Q: What is the starting design, and how does it sit on its target?

A: The target is a DUF5666 domain-containing protein from bacteria of the candidate phyla, a family whose function is unknown. The starting binder is an antibody Fv, a heavy chain (H:) paired with a light chain (L:). Residues are numbered straight along each chain as shown.

Target sequence: MTNTDKWEKVEMAPTWDFEESSEMIGTFIITEDKVGPNESKMHTFDVEGSIFGVWGNTVLDDRLKQVQPGDKAKIVYVGLEKSEKSGREYKNFEVYRSKKIGKSDES

Starting design: VH: QVQLQQSGPELVKPGASVKISCKASGYSFKFHRMNWVKQRPGQGLEWIGRILPLLDITNYSEKFKGKATLTADKSSSTAYMHLSSLTSVDSAVYFCARYAVRPFQPSGQSYWGQGTSVTVSS VL: DILLTQSPAILSVSPGERVSLSCRASQSVSNYLHWYQQRTNGSPRPLIKYASTLASGIPSRFSGSGSGTDFTLNINSVESEDIADYFCQQTYNLPYTFGAGTKLELK

Predicted complex (target, then binder):
Amino acid sequence: MTNTDKWEKVEMAPTWDFEESSEMIGTFIITEDKVGPNESKMHTFDVEGSIFGVWGNTVLDDRLKQVQPGDKAKIVYVGLEKSEKSGREYKNFEVYRSKKIGKSDES
Amino acid sequence: QVQLQQSGPELVKPGASVKISCKASGYSFKFHRMNWVKQRPGQGLEWIGRILPLLDITNYSEKFKGKATLTADKSSSTAYMHLSSLTSVDSAVYFCARYAVRPFQPSGQSYWGQGTSVTVSS
Amino acid sequence: DILLTQSPAILSVSPGERVSLSCRASQSVSNYLHWYQQRTNGSPRPLIKYASTLASGIPSRFSGSGSGTDFTLNINSVESEDIADYFCQQTYNLPYTFGAGTKLELK
Repeated sequence: MTNTDKWEKVEMAPTWDFEESSEMIGTFIITEDKVGPNESKMHTFDVEGSIFGVWGNTVLDDRLKQVQPGDKAKIVYVGLEKSEKSGREYKNFEVYRSKKIGKSDES
Repeated sequence: QVQLQQSGPELVKPGASVKISCKASGYSFKFHRMNWVKQRPGQGLEWIGRILPLLDITNYSEKFKGKATLTADKSSSTAYMHLSSLTSVDSAVYFCARYAVRPFQPSGQSYWGQGTSVTVSS
Repeated sequence: DILLTQSPAILSVSPGERVSLSCRASQSVSNYLHWYQQRTNGSPRPLIKYASTLASGIPSRFSGSGSGTDFTLNINSVESEDIADYFCQQTYNLPYTFGAGTKLELK
């Protein structure tokens, strides 16, 4: 390697703590697949000027399919629920979408 | 912990340009917008603009379009503001700031640089 | 642009007094209203975020209230170290704007 390289630290966005705040409102940016050792999805949002990640699960991933990049969305953690089929607990969420884009413009 | 360290004072002649730096440490620089604020002596604070280093997305106050240009270097965690065509009204202290986000987390707190004095003198 | 009007411009008080500083917005900013303290030759120090949440490390004698257009910063027992300028800021809409400030003086 030569010293002409510019190195950027590889790092993840801070994640939203739904135990602290059960509601997140932000503008959806992107979903990254196969993040971390469990190969989960990470959904990335612009929340009031800062970038936060939201770990996916089957329920949340499915509900976010209807949210497009640039959409303002609200994610509400509603608690742990039990699957009638498997008996396993999962985190359940409600997702709301707005087509009103709270974006920053290039100037 | 979190620190925003700005470059030192500038004394320049009218018509010159200046580039102020703001080096961030203690947090993941690229994921948080950096804001810039102007304060002339005895006057209030004026928001200049902001940059999201992750995507190089900028927003400017209309008053500062053509005057200020914001850039960021993710590799050095440093935000820059370039001020062009300086006149006496540009003499001020300039701050960089990361603004708060609603939830109480370390990533949600606000931090300000120490300020950079720019003096335009003929 | 959203105009923030602070009153009074200057407030003279004795140590131990309770004071209230006003910030009024020209249109609703919901709770996206923040308060800062600035001592002579100092940087703005975050006091209150989102109208009523104390910033990290701020003494409990400071409190904030309001939503929409009318906001108040309270200091329930002024100390000599509280002598400073106080500014409100809205982050509801771009461009972000500040009030002109209230200067708090002893006497």

Every structure and every binding effect described here comes from computation; nothing has been measured in a laboratory.

The heavy chain does most of the work. In CDR-H1, H:S28 hydrogen-bonds to target E11, H:F31 lies against target E11, M12, A13, P14 and I51 and shares a backbone-to-backbone hydrogen bond with I51, H:H32 hydrogen-bonds to target S50, and H:R33 forms a salt bridge with target D46 while its backbone pairs with that of G49. H:L52 in CDR-H2 covers target I51. Framework residue H:D73 forms a salt bridge with target K6, and H:R102 in CDR-H3 forms one with target E48. On the light chain, L:Y32 and L:Y50 both hydrogen-bond to E48.

Q: What happens with H:R33->I, which puts a greasy side chain at the CDR-H1 position facing target D46?

A: Predicted binding is much weaker, so the starting design remains the current lead. The arginine forms a salt bridge with D46 and touches G49. With isoleucine, the model finds no placement it can trust, so no new contacts can be read. A likely reason is that a bulky, nonpolar side chain suits the surroundings of a charged aspartate poorly.

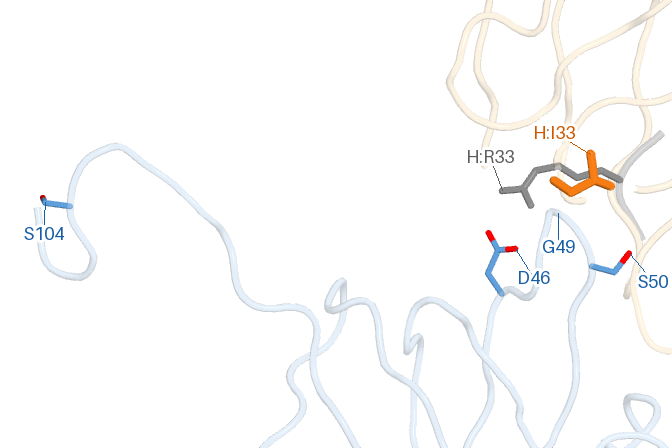
Close-up of H:R33->I, with target D46, G49, S50 and S104 drawn; the old side chain is gray, the new one orange and the target's residues blue. In every panel, a dashed line is a polar contact in that particular model; a bond that most other predictions lack is treated as absent in the text.

Q: What does H:F31->V do, trading the CDR-H1 phenylalanine for a smaller nonpolar residue?

A: It is predicted to destabilize the complex severely, and the current lead is kept. The phenylalanine touches target residues E11 through P14 as well as I51. The valine variant has no reliable predicted placement. Valine is still nonpolar but much smaller and has no ring, so it probably cannot cover the same surface.

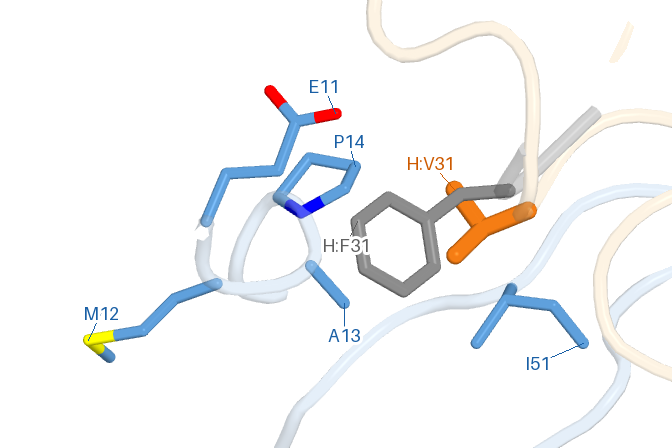
Close-up of H:F31->V, laid onto the earlier design's pose, with target E11, M12, A13, P14 and I51 drawn.

Q: H:L52 in CDR-H2 rests against target I51. What does H:L52->F do?

A: This mutation is predicted to be very harmful, and it is not carried forward. The leucine makes a compact nonpolar contact with I51, whereas the phenylalanine variant yields no dependable pose. Both residues are hydrophobic, so the larger ring may simply not fit the space.

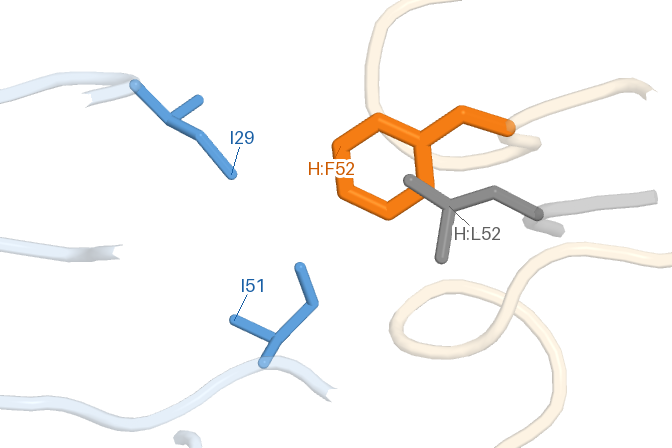
Close-up of H:L52->F, with target I29 and I51 drawn.

Q: What about H:R33->A, which cuts the side chain facing target D46 down to a methyl group?

A: Predicted binding is stronger, and this variant becomes the current lead. The direct salt bridge from position 33 is gone, but the backbone hydrogen bond with G49 remains. The binder also shifts: H:R50 now forms a salt bridge with D46, H:L52 touches D46, and H:L54 reaches I51, while H:F31 lets go of P14. The small alanine probably leaves room for H:R50 to take over the pairing with D46.

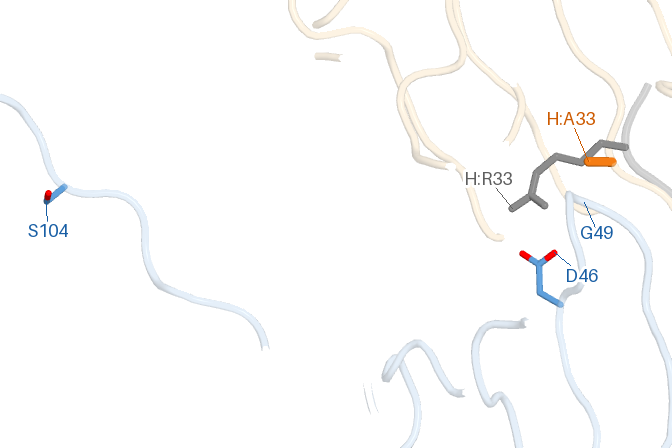
Close-up of H:R33->A, with target D46, G49 and S104 drawn.

Q: H:S28 hydrogen-bonds to target E11. With H:A33 in place, what does H:S28->D do?

A: Predicted binding is reduced, and serine stays. The aspartate sits close to E11, a residue of the same charge, and the neighbors H:K30 and H:F31 both lose their contacts with E11, although H:F31 regains P14. Repulsion between the two negative charges is the likely cause.

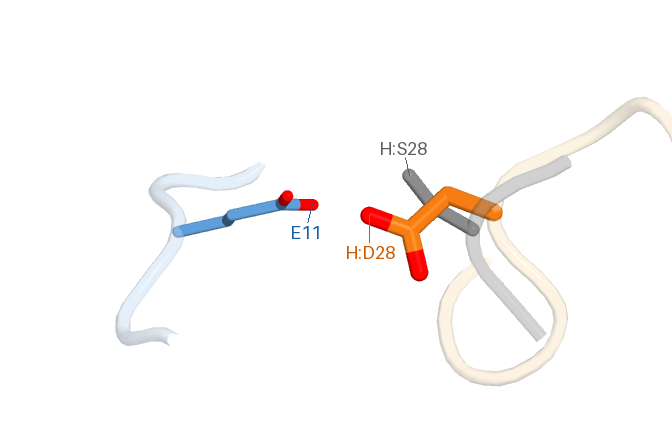
Close-up of H:S28->D, with target E11 drawn.

Q: What if H:F31->G removes the CDR-H1 side chain altogether?

A: Predicted binding is far weaker, and the current lead holds. In it, H:F31 covers E11, M12, A13 and I51; the glycine variant has no trustworthy pose. Glycine has no side chain with which to cover that surface, which probably accounts for the loss.

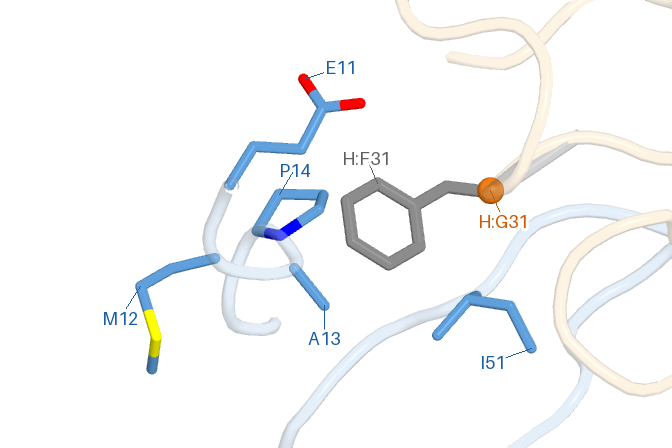
Close-up of H:F31->G, laid onto the earlier design's pose, with target E11, M12, A13, P14 and I51 drawn.

Q: H:K30 in CDR-H1 hydrogen-bonds to the backbone of target K9 and lies along E11. What does H:K30->R do?

A: Predicted binding is essentially unchanged, so lysine is retained. Arginine keeps the hydrogen bond to K9 and adds salt bridges with E8 and E11, yet no gain is predicted. One positive side chain replaces another near the same acidic residues, so the two may be nearly equivalent here.

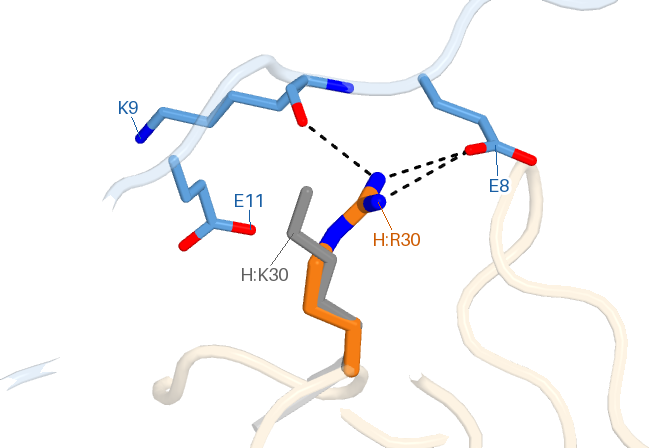
Close-up of H:K30->R, with target E8, K9 and E11 drawn.

Q: What does H:L52->W do, now that the leucine touches both D46 and I51 of the target?

A: The mutation is predicted to be strongly harmful, and leucine is kept. Its contacts give way to a model with no credible placement. Tryptophan is much larger than leucine, so crowding is a reasonable suspicion.

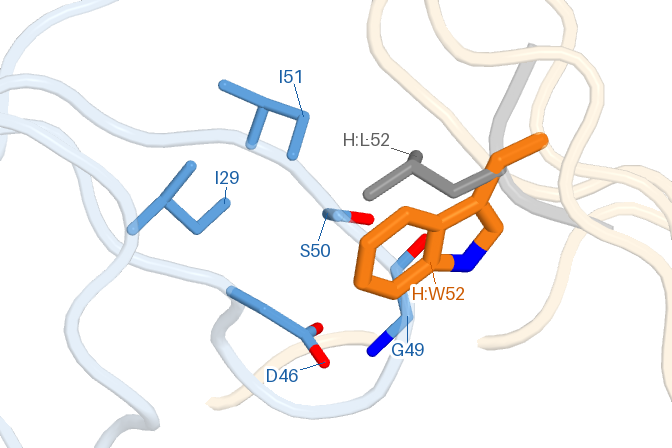
Close-up of H:L52->W, with target I29, D46, G49, S50 and I51 drawn.

Q: And H:L52->Y, an aromatic ring that also carries a hydroxyl?

A: It is predicted to destabilize the complex badly, leaving the current lead in place. Again the leucine's contacts with D46 and I51 are replaced by no pose worth trusting. The ring's size is the probable obstacle, and the polar hydroxyl does not rescue it.

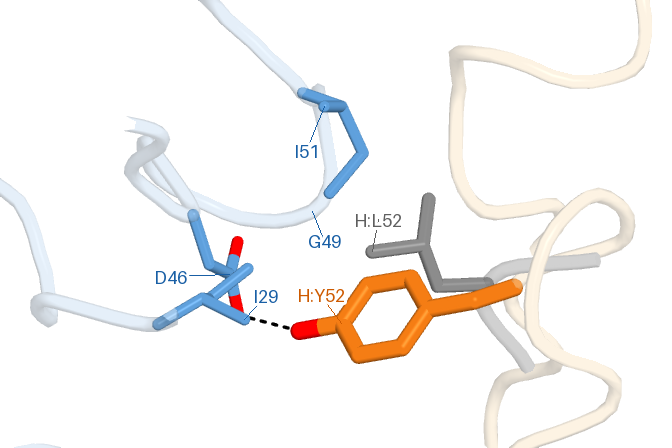
Close-up of H:L52->Y, with target I29, D46, G49 and I51 drawn.

Q: How does H:F31->V behave when made in the current lead, with H:A33 present?

A: Predicted binding is much weaker, and phenylalanine stays. This time the pose can be read: valine keeps the backbone hydrogen bond with I51 but loses the side-chain contacts with E11, M12, A13 and I51. Elsewhere, H:L55 gains I29, while H:L52 loses D46 and H:S75 loses K6. The backbone bond alone is apparently not enough without the broad aromatic side chain.

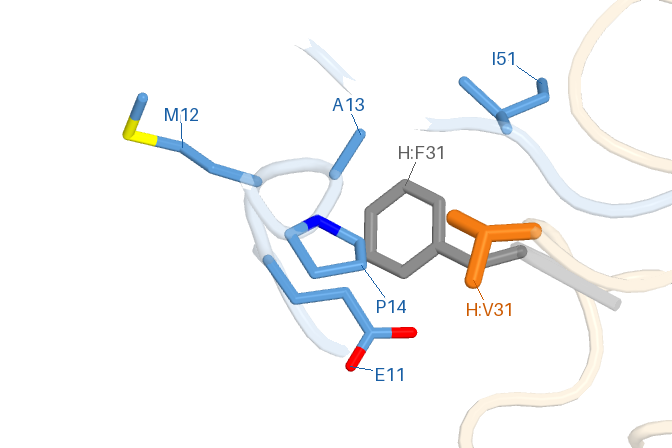
Close-up of H:F31->V in the current lead, with target E11, M12, A13, P14 and I51 drawn.

Q: What does H:L52->P do, placing a rigid residue in CDR-H2?

A: Predicted binding drops sharply, so the mutation is dropped. Proline makes no lasting contact with the target, and H:L54 also loses I51. H:L55 picks up I29 and I51, and H:F31 regains P14, but these gains do not compensate. Proline is smaller than leucine and constrains the backbone, and either property could contribute.

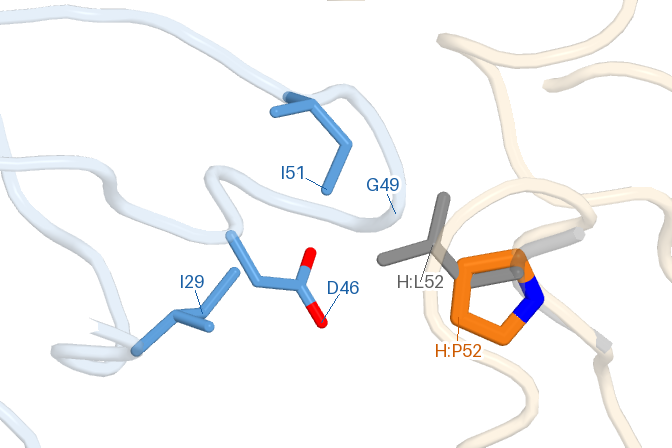
Close-up of H:L52->P, with target I29, D46, G49 and I51 drawn.

Q: H:F104 in CDR-H3 only grazes target E20. What does H:F104->L do?

A: Predicted binding is about the same, and phenylalanine is kept. The leucine has no steady contact with the target, but the phenylalanine had little to lose, which probably explains the neutral result.

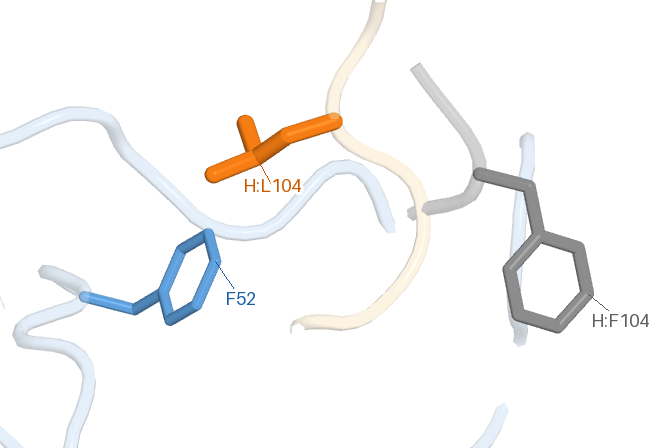
Close-up of H:F104->L, with the old binder laid onto the new pose and target F52 drawn.

Q: L:Y32 in CDR-L1 lies against target E48. What does L:Y32->F do, removing only the hydroxyl?

A: The mutation is predicted to be harmless, with no real gain, so tyrosine remains. Phenylalanine still touches E48 and also reaches I25. The aromatic ring is preserved, and the hydroxyl seems to matter little in this setting.

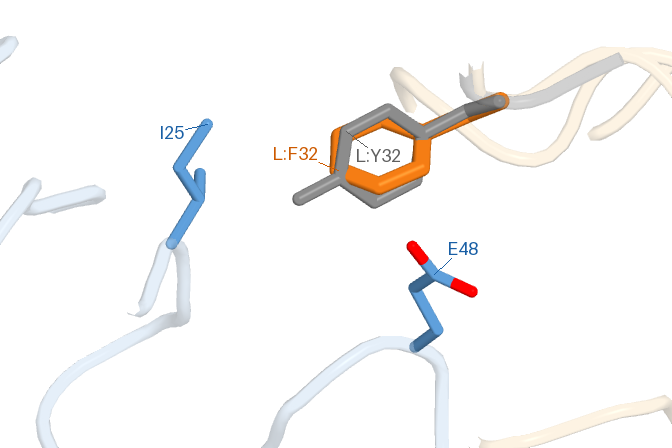
Close-up of L:Y32->F, with target I25 and E48 drawn.

Q: What does H:R102->V do in CDR-H3, where the arginine lies against target W16 in the current lead?

A: It leaves predicted binding level, and arginine is retained. Valine keeps W16 and adds F52, while H:F104 gains W16 and S21. A nonpolar residue can evidently sit beside these aromatic side chains too, but the extra contacts bring no predicted benefit, and the model does not show why.

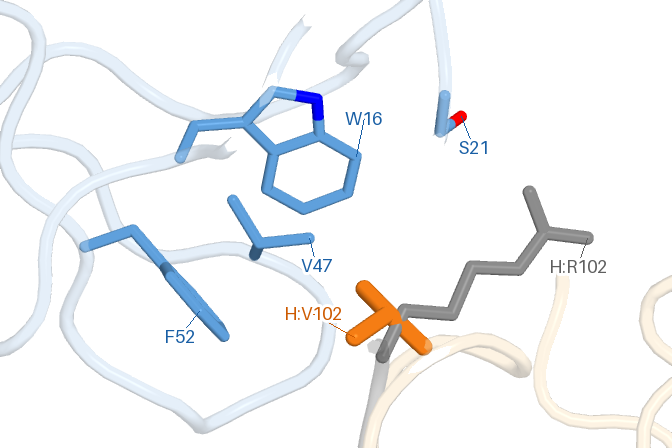
Close-up of H:R102->V, with target W16, S21, V47 and F52 drawn.

Q: H:P103, next along CDR-H3, touches target F52. What does H:P103->G do?

A: Predicted binding is unchanged within the model's resolution, and proline stays. Glycine gives up F52 and only brushes E20. The contact with F52 therefore appears to contribute little.

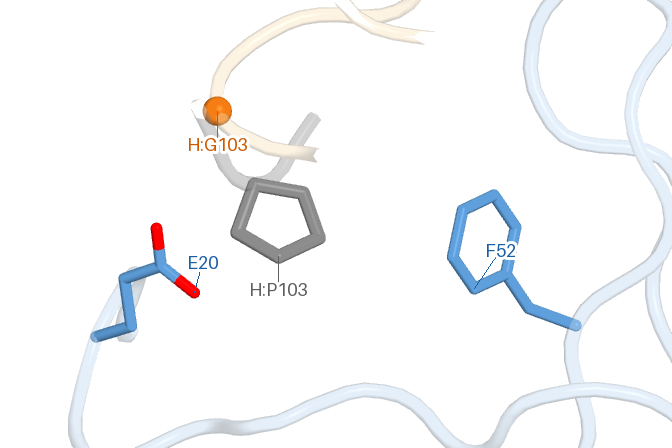
Close-up of H:P103->G, with target E20 and F52 drawn.

Q: What does H:L52->K do, offering a positive charge to target D46?

A: Predicted binding is weaker, and leucine is kept. Lysine does form a salt bridge with D46 and touches G49, but it gives up I51, and H:R50 loses its own salt bridge with D46. H:K30 and L:Y92 also lose hydrogen bonds, while H:F31 gains P14 and H:S107 gains F52. The new charge pairing seems merely to replace an existing one, at the cost of nonpolar contact.

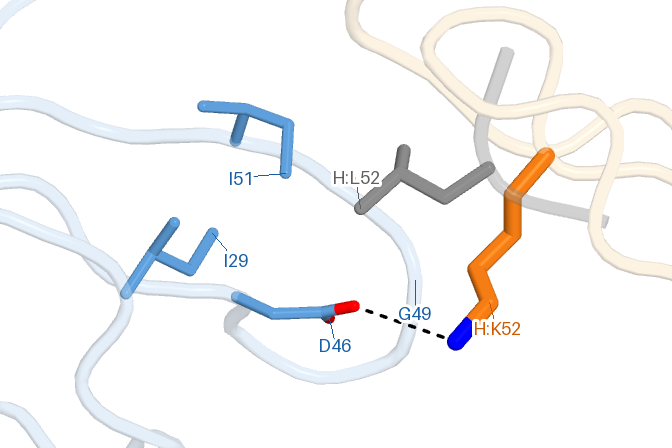
Close-up of H:L52->K, with target I29, D46, G49 and I51 drawn.

Q: L:Y92 in CDR-L3 hydrogen-bonds to target K72 through its backbone. What does L:Y92->L do?

A: The complex is predicted to be neither better nor worse off, so tyrosine stays. Leucine has no steady contact with the target, and the hydrogen bond to K72 disappears, while H:I57 gains I29. That single hydrogen bond is probably worth little here.

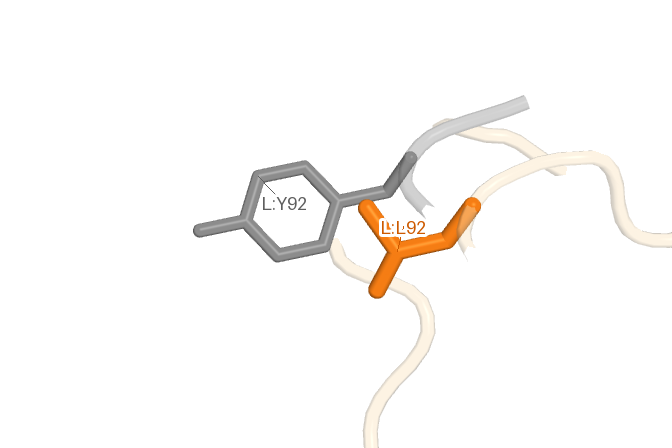
Close-up of L:Y92->L; no target residue is close enough to be drawn.

Q: H:L55 in CDR-H2 has only a marginal contact with target I29. What does H:L55->Y do?

A: Predicted binding is improved, and the variant becomes the current lead, carrying H:A33 and H:Y55 together. Tyrosine touches I29, I30, T44 and I51, and H:I57 also gains I29. The larger aromatic side chain probably covers more of this mostly nonpolar strand surface.

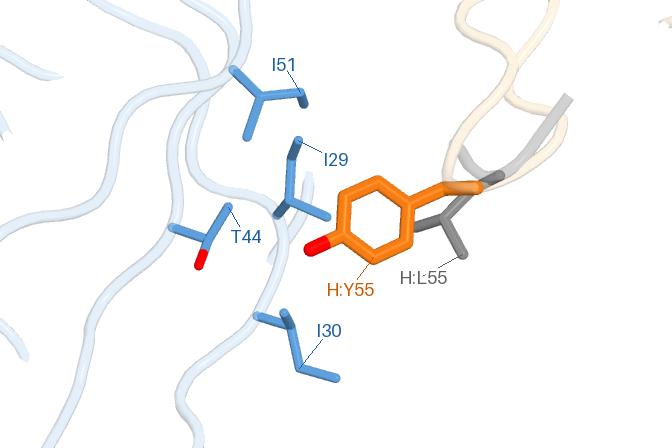
Close-up of H:L55->Y, with target I29, I30, T44 and I51 drawn.

Q: Which design is the best overall, and how does it compare with the start?

A: The best is the starting design with H:R33->A + H:L55->Y. Its predicted binding is far stronger than the start's, though confidence in the modeled interface is only moderate. H:R50 holds D46, H:F31 again spans E11 to P14 and I51, and H:Y55 covers the strand residues. H:R102 forms a salt bridge with E48 and touches W16.

Final design: VH: QVQLQQSGPELVKPGASVKISCKASGYSFKFHAMNWVKQRPGQGLEWIGRILPLYDITNYSEKFKGKATLTADKSSSTAYMHLSSLTSVDSAVYFCARYAVRPFQPSGQSYWGQGTSVTVSS VL: DILLTQSPAILSVSPGERVSLSCRASQSVSNYLHWYQQRTNGSPRPLIKYASTLASGIPSRFSGSGSGTDFTLNINSVESEDIADYFCQQTYNLPYTFGAGTKLELK

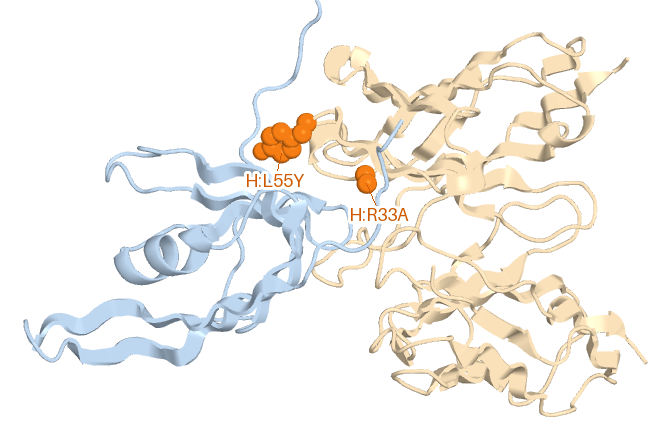
The whole final complex, with the target pale blue, the binder pale orange and the side chains that differ from the start shown as orange spheres.

Q: What does this target want from a binder?

A: The predictions favor a heavy chain whose CDR-H1 and CDR-H2 cover the target's nonpolar strand residues and answer its acidic ones. H:31 calls for a large aromatic: phenylalanine holds, while valine (tried in two backgrounds) and glycine fail badly. H:52 favors leucine; the aromatics and proline are much worse, and lysine is worse despite reaching D46. H:55 rewards tyrosine over leucine, so a ring that suits one CDR-H2 position can be ruinous at another.

At H:33, alanine is favored over arginine, and isoleucine is strongly disfavored. The benefit of alanine comes with H:R50 pairing with D46, so keeping that arginine looks prudent, though it is never mutated here. Near E11, avoid negative charge at H:28; at H:30, lysine and arginine serve equally well.

The CDR-H3 and light-chain positions tested, H:102, H:103, H:104, L:32 and L:92, each tolerate the one substitution tried. They offer freedom to adjust other properties, but combinations of those changes remain untested. The contacts of H:D73 with K6 and of L:Y50 with E48 are also untested, so their importance is an open question.